A histidine set among greasy helical side chains marks the binding site on this target, a DUF6973 domain-containing protein from Aequorivita. The binder is a helical minibinder of 74 residues. All structures here are computed rather than measured, as is every verdict on whether binding rises, falls or holds.

Target sequence: MKILSRIWDLEFSKIWRLVWIGIKHPFLVMPTNKATIQTMQICDRIYGDEHHGDGKANAFRHALWNILIAQRVLKIVKTEEKAISWTEEITSLHEVLMPNPPLEKEMDLHNNEMGRKYFPELEEASKEEIIHFLMKEIKNAVQIKKEGDTENFKDVMVYMDK

Starting binder: MSKKVKKFAELFKEFLKLLKEFKKKGVITKEEVNFIMINALLLMRMFVKMSSDKEEGKELQKELEKIIKEVEDE

Folding the sequences together gives this model.
């Protein structure tokens, strides 16, 4: 009885989503984790602690993360569409599960989407090529100040403050 | 924020206890429980790594690993 009453909790439903995605696609979990480790290693090397903030380095991290996930899972799911779909599903779930203020969440979802938009032209790129591409693109990133601002900047990455 | 971390960790512990009850009743096997627990841990570790608050993410990681060990020892 206690366990059943806890299942009705809205926060508990997030744990069920996490578990279900791992059951549904068990062979995509490890490649996604490896992409995440690689993303953090690259960002630590380039930006140090800056990428944990809300500036351009954070935008770079989120775009890179989506590109590397999609690149790794493409080798398993065999189509660009399925690789992008998984990447969207797992990175969006992260934003649902990890509590952030609404503007930070909007920013991160936007930069995740930018990474997925860049991915088709980077499918076979080396990590160095991907880094070079994103360092060029991040120069065009724009600052957002309030909820809804990302709707105006669909073709560039965004950041809140330095 | 630490309050939300504690709430999430408590709910995760209840989920793991539910899995162990299903194993005890023969609904799922020990191997299936281990598979589910390992995948959930890997996904949570990944999400924690991508957290914007590095210290809060590390705290959550420690709590989840502690909970998994406690549930496995029961």
């Amino acid at each position: 009885m206690k366990i059943l009453s806890r299942i009705w909790d809205l926060e508990f439903s997030k744990i069920w989503r996490l578990v279900w995605i791992g059951i549904k696609h068990p062979f995509l979990v490890m490649p996604t984790n490896k992409a995440t480790i690689q993303t953090m290693q690259i960002c630590d090397r380039i930006y140090g602690d800056e990428h944990h903030g809300d500036g351009k380095a954070n935008a770079f991290r989120h775009a890179l993360w989506n590109i590397l996930i999609a690149q790794r899972v493409l080798k398993i799911v065999k189509t660009e569409e399925k690789a992008i779909s998984w990447t969207e599903e797992i990175t969006s779930l992260h934003e649902v599960l990890m509590p952030n203020p609404p503007l930070e969440k909007e920013m991160d979802l936007h930069n995740n989407e930018m990474g997925r938009k860049y991915f088709p032209e980077l499918e076979e790129a080396s990590k160095e090529e991907i880094i070079h591409f994103l360092m060029k693109e991040i120069k065009n990133a724009v600052q957002i100040k309030k909820e809804g601002d990302t709707e105006n900047f669909k073709d560039v990455m965004v950041y809140m403050d330095k | 924020m630490s309050k939300k971390v504690k709430k999430f960790a408590e709910l995760f512990k209840e989920f793991l206890k539910l899995l162990k009850e299903f194993k005890k009743k023969g609904v799922i096997t020990k191997e299936e429980v281990n598979f589910i627990m390992i995948n959930a841990l890997l996904l949570m570790r990944m999400f924690v790594k991508m957290s914007s608050d590095k210290e809060e993410g590390k705290e959550l990681q420690k709590e989840l690993e502690k909970i998994i060990k406690e549930v496995e020892d029961e």

Each design mutates the working design, the best binder so far, and is compared with it.

## Design 1

Problem: Leucine 42, in the binder's second helix, rests on target Val29. Is the leucine 42 to threonine variant predicted to be the better binder?

Solution: Yes, and it becomes the working design. Thr42 keeps Val29 and adds target Asn33, whose polar amide may suit a small hydroxyl-bearing neighbor.

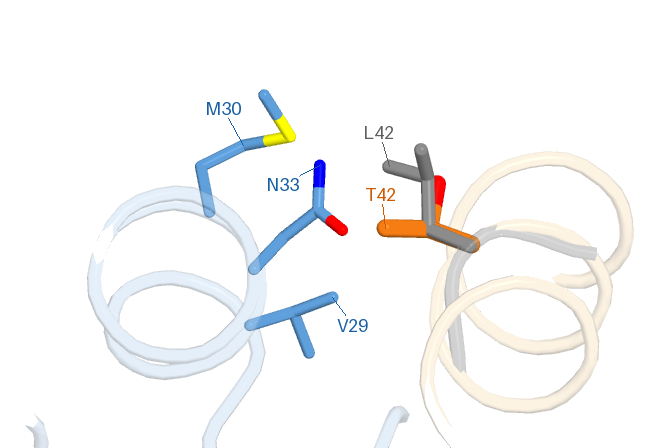
Leucine 42 to threonine near Val29 and Asn33, with the old side chain gray, the new one orange and target residues blue. Here and below, any dashes link polar atoms that lie close in one sampled model; the text counts only contacts that most of the models share.

## Design 2

Problem: Second-helix Phe47 lies against target Leu18, Ile90, Leu93, His94 and Leu97. How does phenylalanine 47 to tyrosine change predicted binding?

Solution: It is about the same, so Phe47 stays. Tyrosine keeps those contacts and hydrogen-bonds to the Ile90 backbone, perhaps only repaying the cost of burying its hydroxyl.

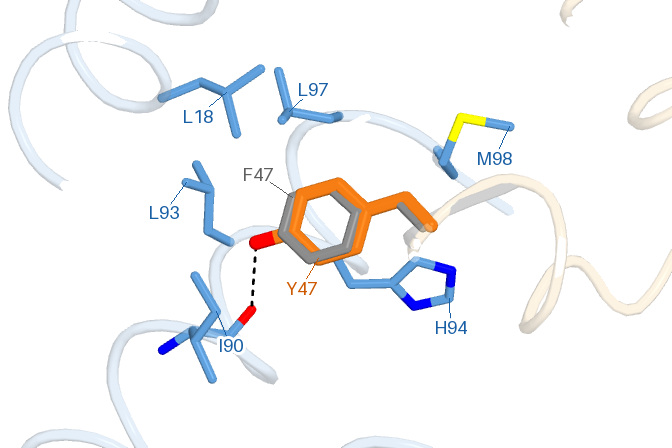
Phenylalanine 47 to tyrosine beside target Ile90 and His94.

## Design 3

Problem: First-helix Leu18 touches target Ile3, while loop residue Ser51 grazes target His52, Arg61, His94 and Met98. Is predicted binding worse or better with leucine 18 to tryptophan plus serine 51 to phenylalanine?

Solution: Far worse, and both are dropped. Trp18 meets target Trp16, Phe51 only brushes His94, and binder Phe47 loses its backbone hydrogen bond to His94. Crowding is plausible, but neither mutation can be singled out.

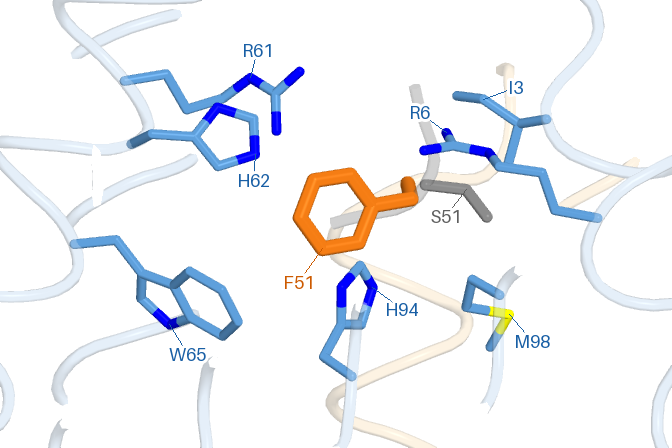
Serine 51 to phenylalanine near target Arg61, His94 and Met98.

## Design 4

Problem: Binder Phe47 occupies the greasy pocket around target His94. Say whether phenylalanine 47 to methionine hurts or helps predicted binding.

Solution: Neither, so it is not kept. Methionine gives up target Leu18 and Leu93 but still reaches Ile90, His94 and Leu97, suggesting that a ring is dispensable.

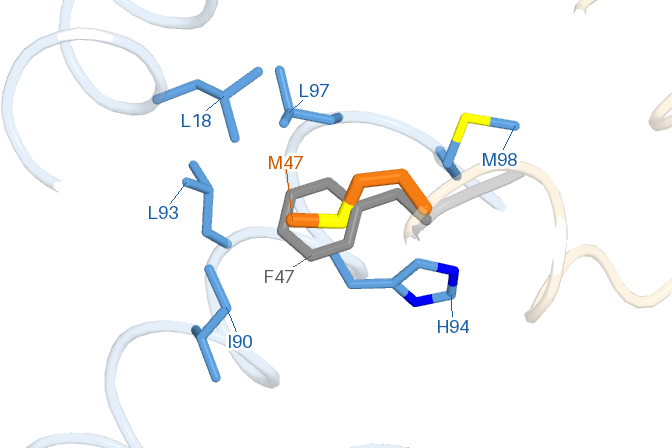
Phenylalanine 47 to methionine among target Ile90, His94 and Leu97.

## Design 5

Problem: Binder Phe47 spans that pocket from target Ile90 to Leu97. Does phenylalanine 47 to leucine weaken or strengthen the modelled grip?

Solution: It weakens it, and is dropped. Leucine retains only His94, so its short, branched shape probably cannot reach the pocket's walls.

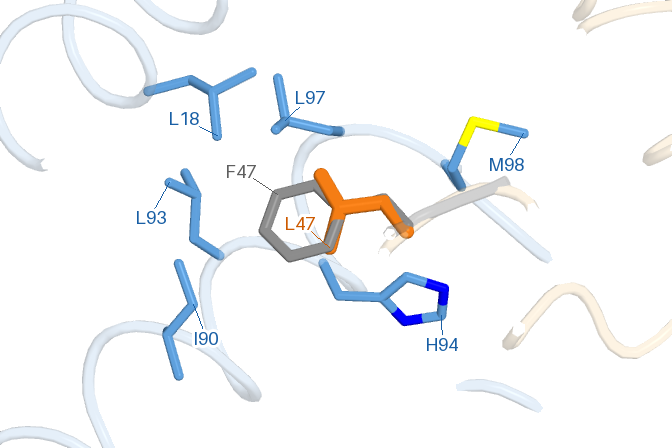
Phenylalanine 47 to leucine beside target His94 and Leu97.

## Design 6

Problem: Third-helix Lys54 forms a salt bridge with target Asp49 and leans on target His52. Would you expect lysine 54 to arginine to loosen the hold?

Solution: No, the predicted hold is essentially unchanged, and lysine stays. Arginine keeps both contacts and adds a hydrogen bond to His52. Either positive side chain seems to serve.

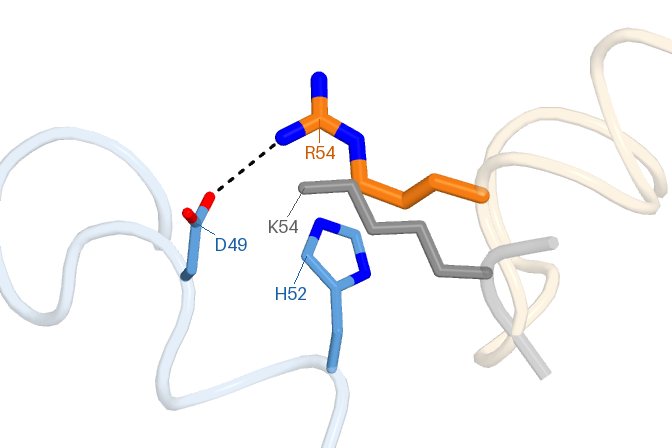
Lysine 54 to arginine with target Asp49 and His52.

## Design 7

Problem: Binder Phe47 lies against target His94 but hydrogen-bonds to it only through its backbone. Is the phenylalanine 47 to histidine variant predicted to bind better?

Solution: Yes, and it is carried forward. His47 touches target Ile90, His94 and Leu97, and its side chain hydrogen-bonds to His94. Pairing with the pocket's polar residue apparently outweighs losing Leu18 and Leu93.

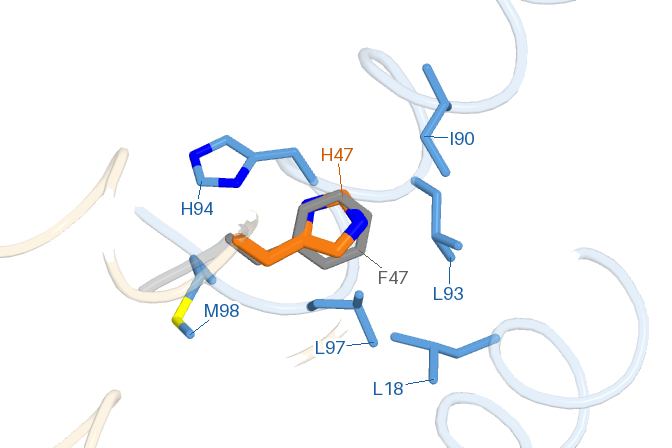
Phenylalanine 47 to histidine with target Ile90, His94 and Leu97.

## Design 8

Problem: Ser52, in the binder's loop, hardly reaches target His52. Describe the predicted binding after mutating serine 52 to arginine.

Solution: It is weaker, so serine stays. Arg52 forms salt bridges with target Asp54, Glu104 and Asp108, but binder His47 loses target Ile90 and binder Met46 loses target Asn33. Such shifts, or the cost of stripping water from charges, may offset the bridges.

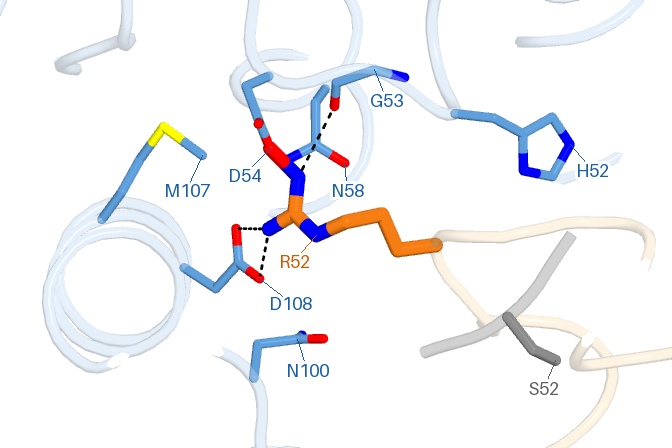
Serine 52 to arginine near target Asp54 and Asp108, with the old binder laid onto the new pose.

## Design 9

Problem: First-helix Lys4 touches target Met98 and hydrogen-bonds to target Asn100. Is predicted binding worse or better with lysine 4 to asparagine?

Solution: Worse, and lysine stays. Asn4 loses both contacts and merely skims target Pro99, probably being too short to span the gap.

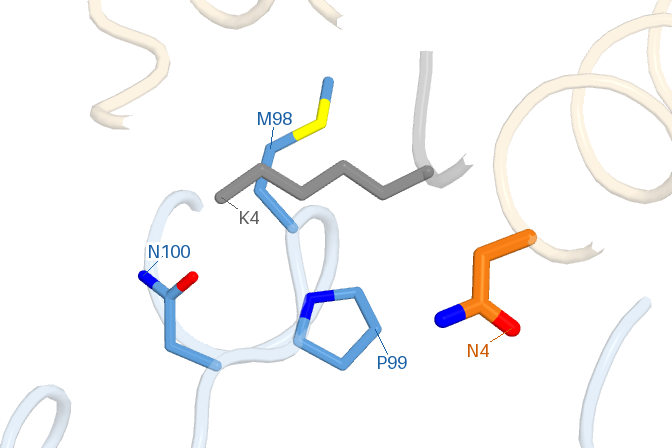
Lysine 4 to asparagine beside target Met98, Pro99 and Asn100.

## Design 10

Problem: First-helix Phe15 contacts target Phe12, Ile15, Trp16 and Val19. Does phenylalanine 15 to valine hurt or help predicted binding?

Solution: It helps, and joins the working design. Val15 keeps only Phe12 and Val19, but binder Ala40 now reaches Val19 and binder Leu43 reaches target Ile90. Less bulk may let the helices settle closer.

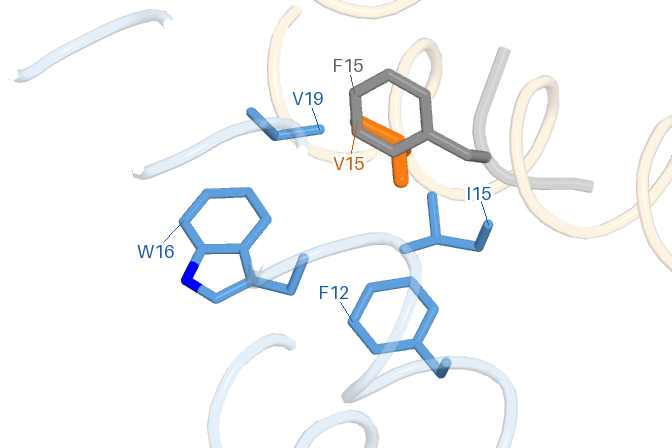
Phenylalanine 15 to valine facing target Phe12, Ile15, Trp16 and Val19.

## Design 11

Problem: With Val15 in place, binder Ser52 grazes target His52 and Glu104. Does serine 52 to arginine now weaken or strengthen the modelled grip?

Solution: Neither, and it is not adopted. The salt bridges to target Asp54, Glu104 and Asp108 form again, while binder Leu43 and His47 lose target Ile90. Gains and losses seem to cancel.

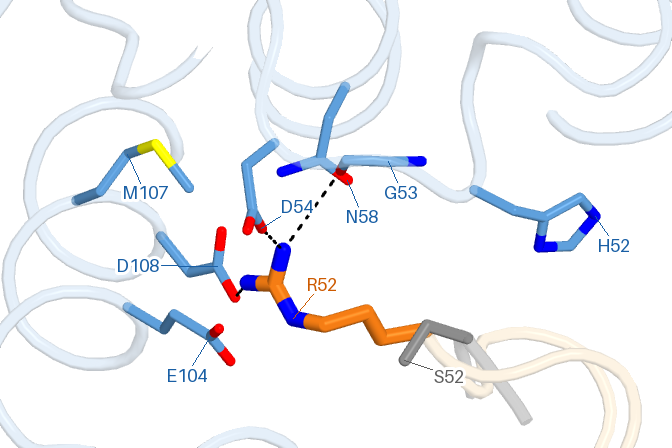
Serine 52 to arginine near target Asp54, Glu104 and Asp108.

## Design 12

Problem: Second-helix Met44 sits against target Leu18. Would you expect methionine 44 to serine to loosen the hold?

Solution: Yes, the predicted hold loosens greatly, so methionine stays. Ser44 scarcely reaches Leu18 and likely leaves a polar gap in a greasy surface.

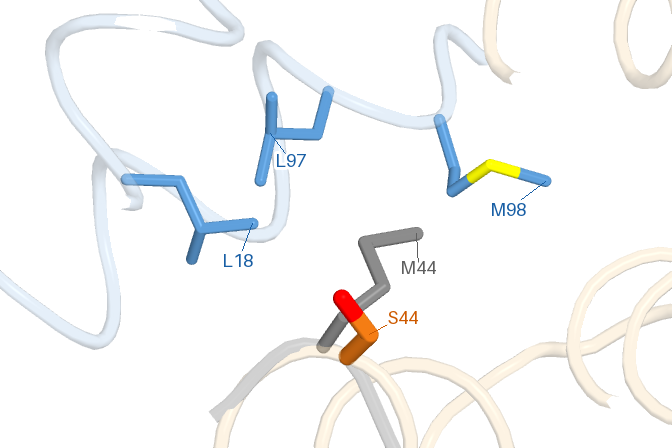
Methionine 44 to serine near target Leu18, Leu97 and Met98.

## Design 13

Problem: First-helix Leu19 has no steady target contact, and binder Ser52 only brushes target His52 and Glu104. Is a variant with leucine 19 to isoleucine and serine 52 to arginine predicted to bind better?

Solution: Yes, and both are kept. Ile19 rests on target Trp16 and Val19, while Arg52 bridges target Asp54, Glu104 and Asp108. Since arginine alone made no difference in the same working design, the gain probably comes from isoleucine or the combination.

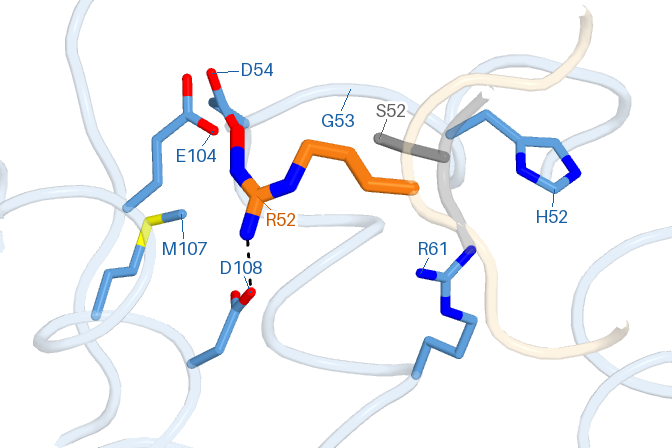
Serine 52 to arginine with target His52, Asp54, Glu104 and Asp108.

## Design 14

Problem: Binder Leu18 now lies on target Phe12 and Trp16. How does leucine 18 to threonine change predicted binding?

Solution: It is much weaker, and leucine stays. Thr18 touches target Ile3 and Trp16 but loses Phe12, and binder Phe22 loses Trp16. A small polar residue probably covers these rings poorly.

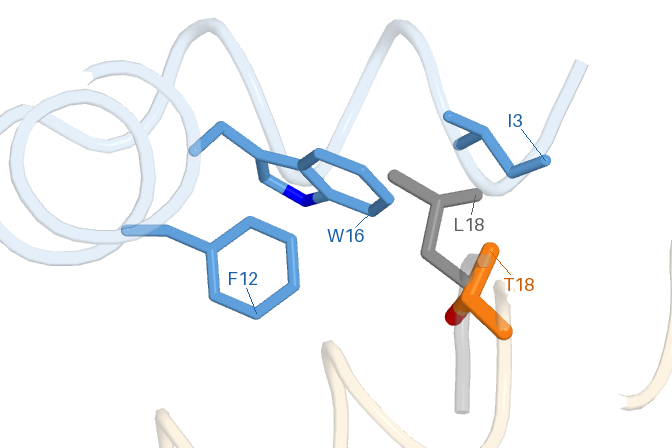
Leucine 18 to threonine near target Ile3, Phe12 and Trp16.

## Design 15

Problem: Lys49, late in the binder's second helix, leans on target Ile37. Is predicted binding worse or better with lysine 49 to glycine?

Solution: Far worse, so it is dropped. Gly49 loses Ile37 and only skims target Met40. Glycine removes lysine's greasy stem and may also destabilize the helix.

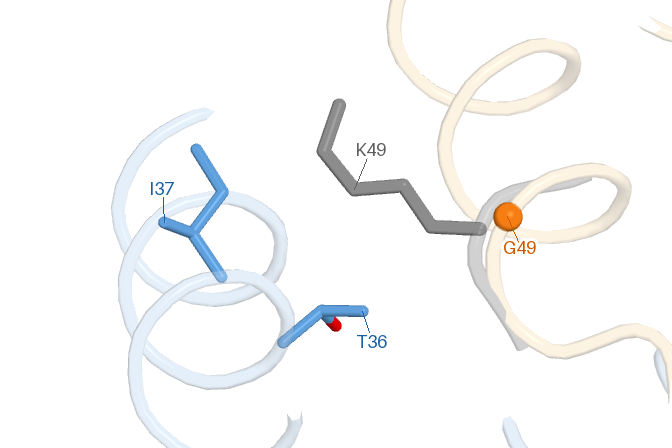
Lysine 49 to glycine beside target Thr36 and Ile37.

## Design 16

Problem: Third-helix Glu56 makes only glancing contact with target Met98. Does glutamate 56 to leucine hurt or help predicted binding?

Solution: It hurts greatly, and glutamate stays. Leu56 finds no steady partner, while binder Lys4 loses target Met98 and binder Phe8 loses target Leu97. The contacts at position 56 do not explain so large a drop.

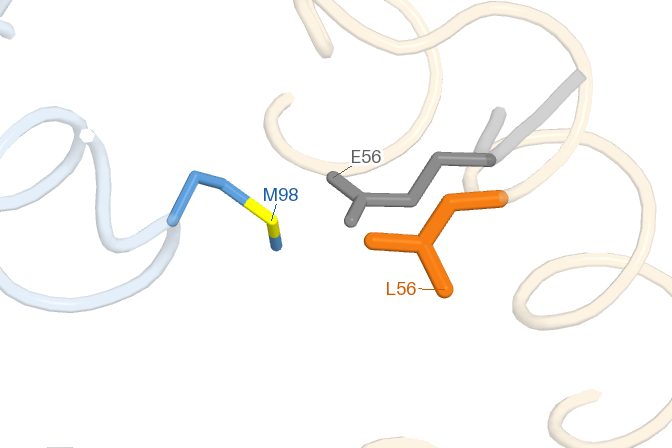
Glutamate 56 to leucine near target Met98.

## What the target wants

Design 13 is the best overall, predicted to bind far better than the start, with a confidently modelled interface. It carries Val15, Ile19, Thr42, His47 and Arg52.

Final binder: MSKKVKKFAELFKEVLKLIKEFKKKGVITKEEVNFIMINALTLMRMHVKMSRDKEEGKELQKELEKIIKEVEDE

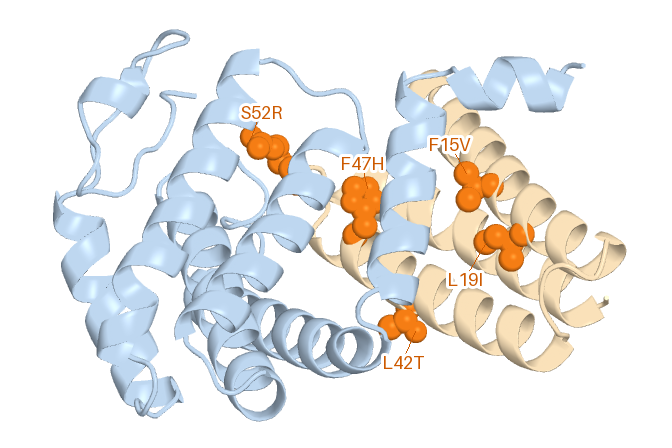
The final complex, with the target pale blue, the binder pale orange and side chains that differ from the start as orange spheres.

The predictions favor medium-sized greasy residues at binder positions 15, 18 and 19, covering target Phe12, Trp16 and Val19, and methionine at 44 against target Leu18. They favor threonine at 42 beside target Asn33, and histidine at 47 to pair with target His94. Long side chains suit binder positions 4 and 49, and lysine or arginine suits 54. Arginine at 52 reaches the target's acidic cluster but gives no predicted gain alone.

The predictions argue against shortening binder residues 4, 18, 44 or 49, against leucine at 47 or 56, and against combining bulky aromatics at 18 and 51.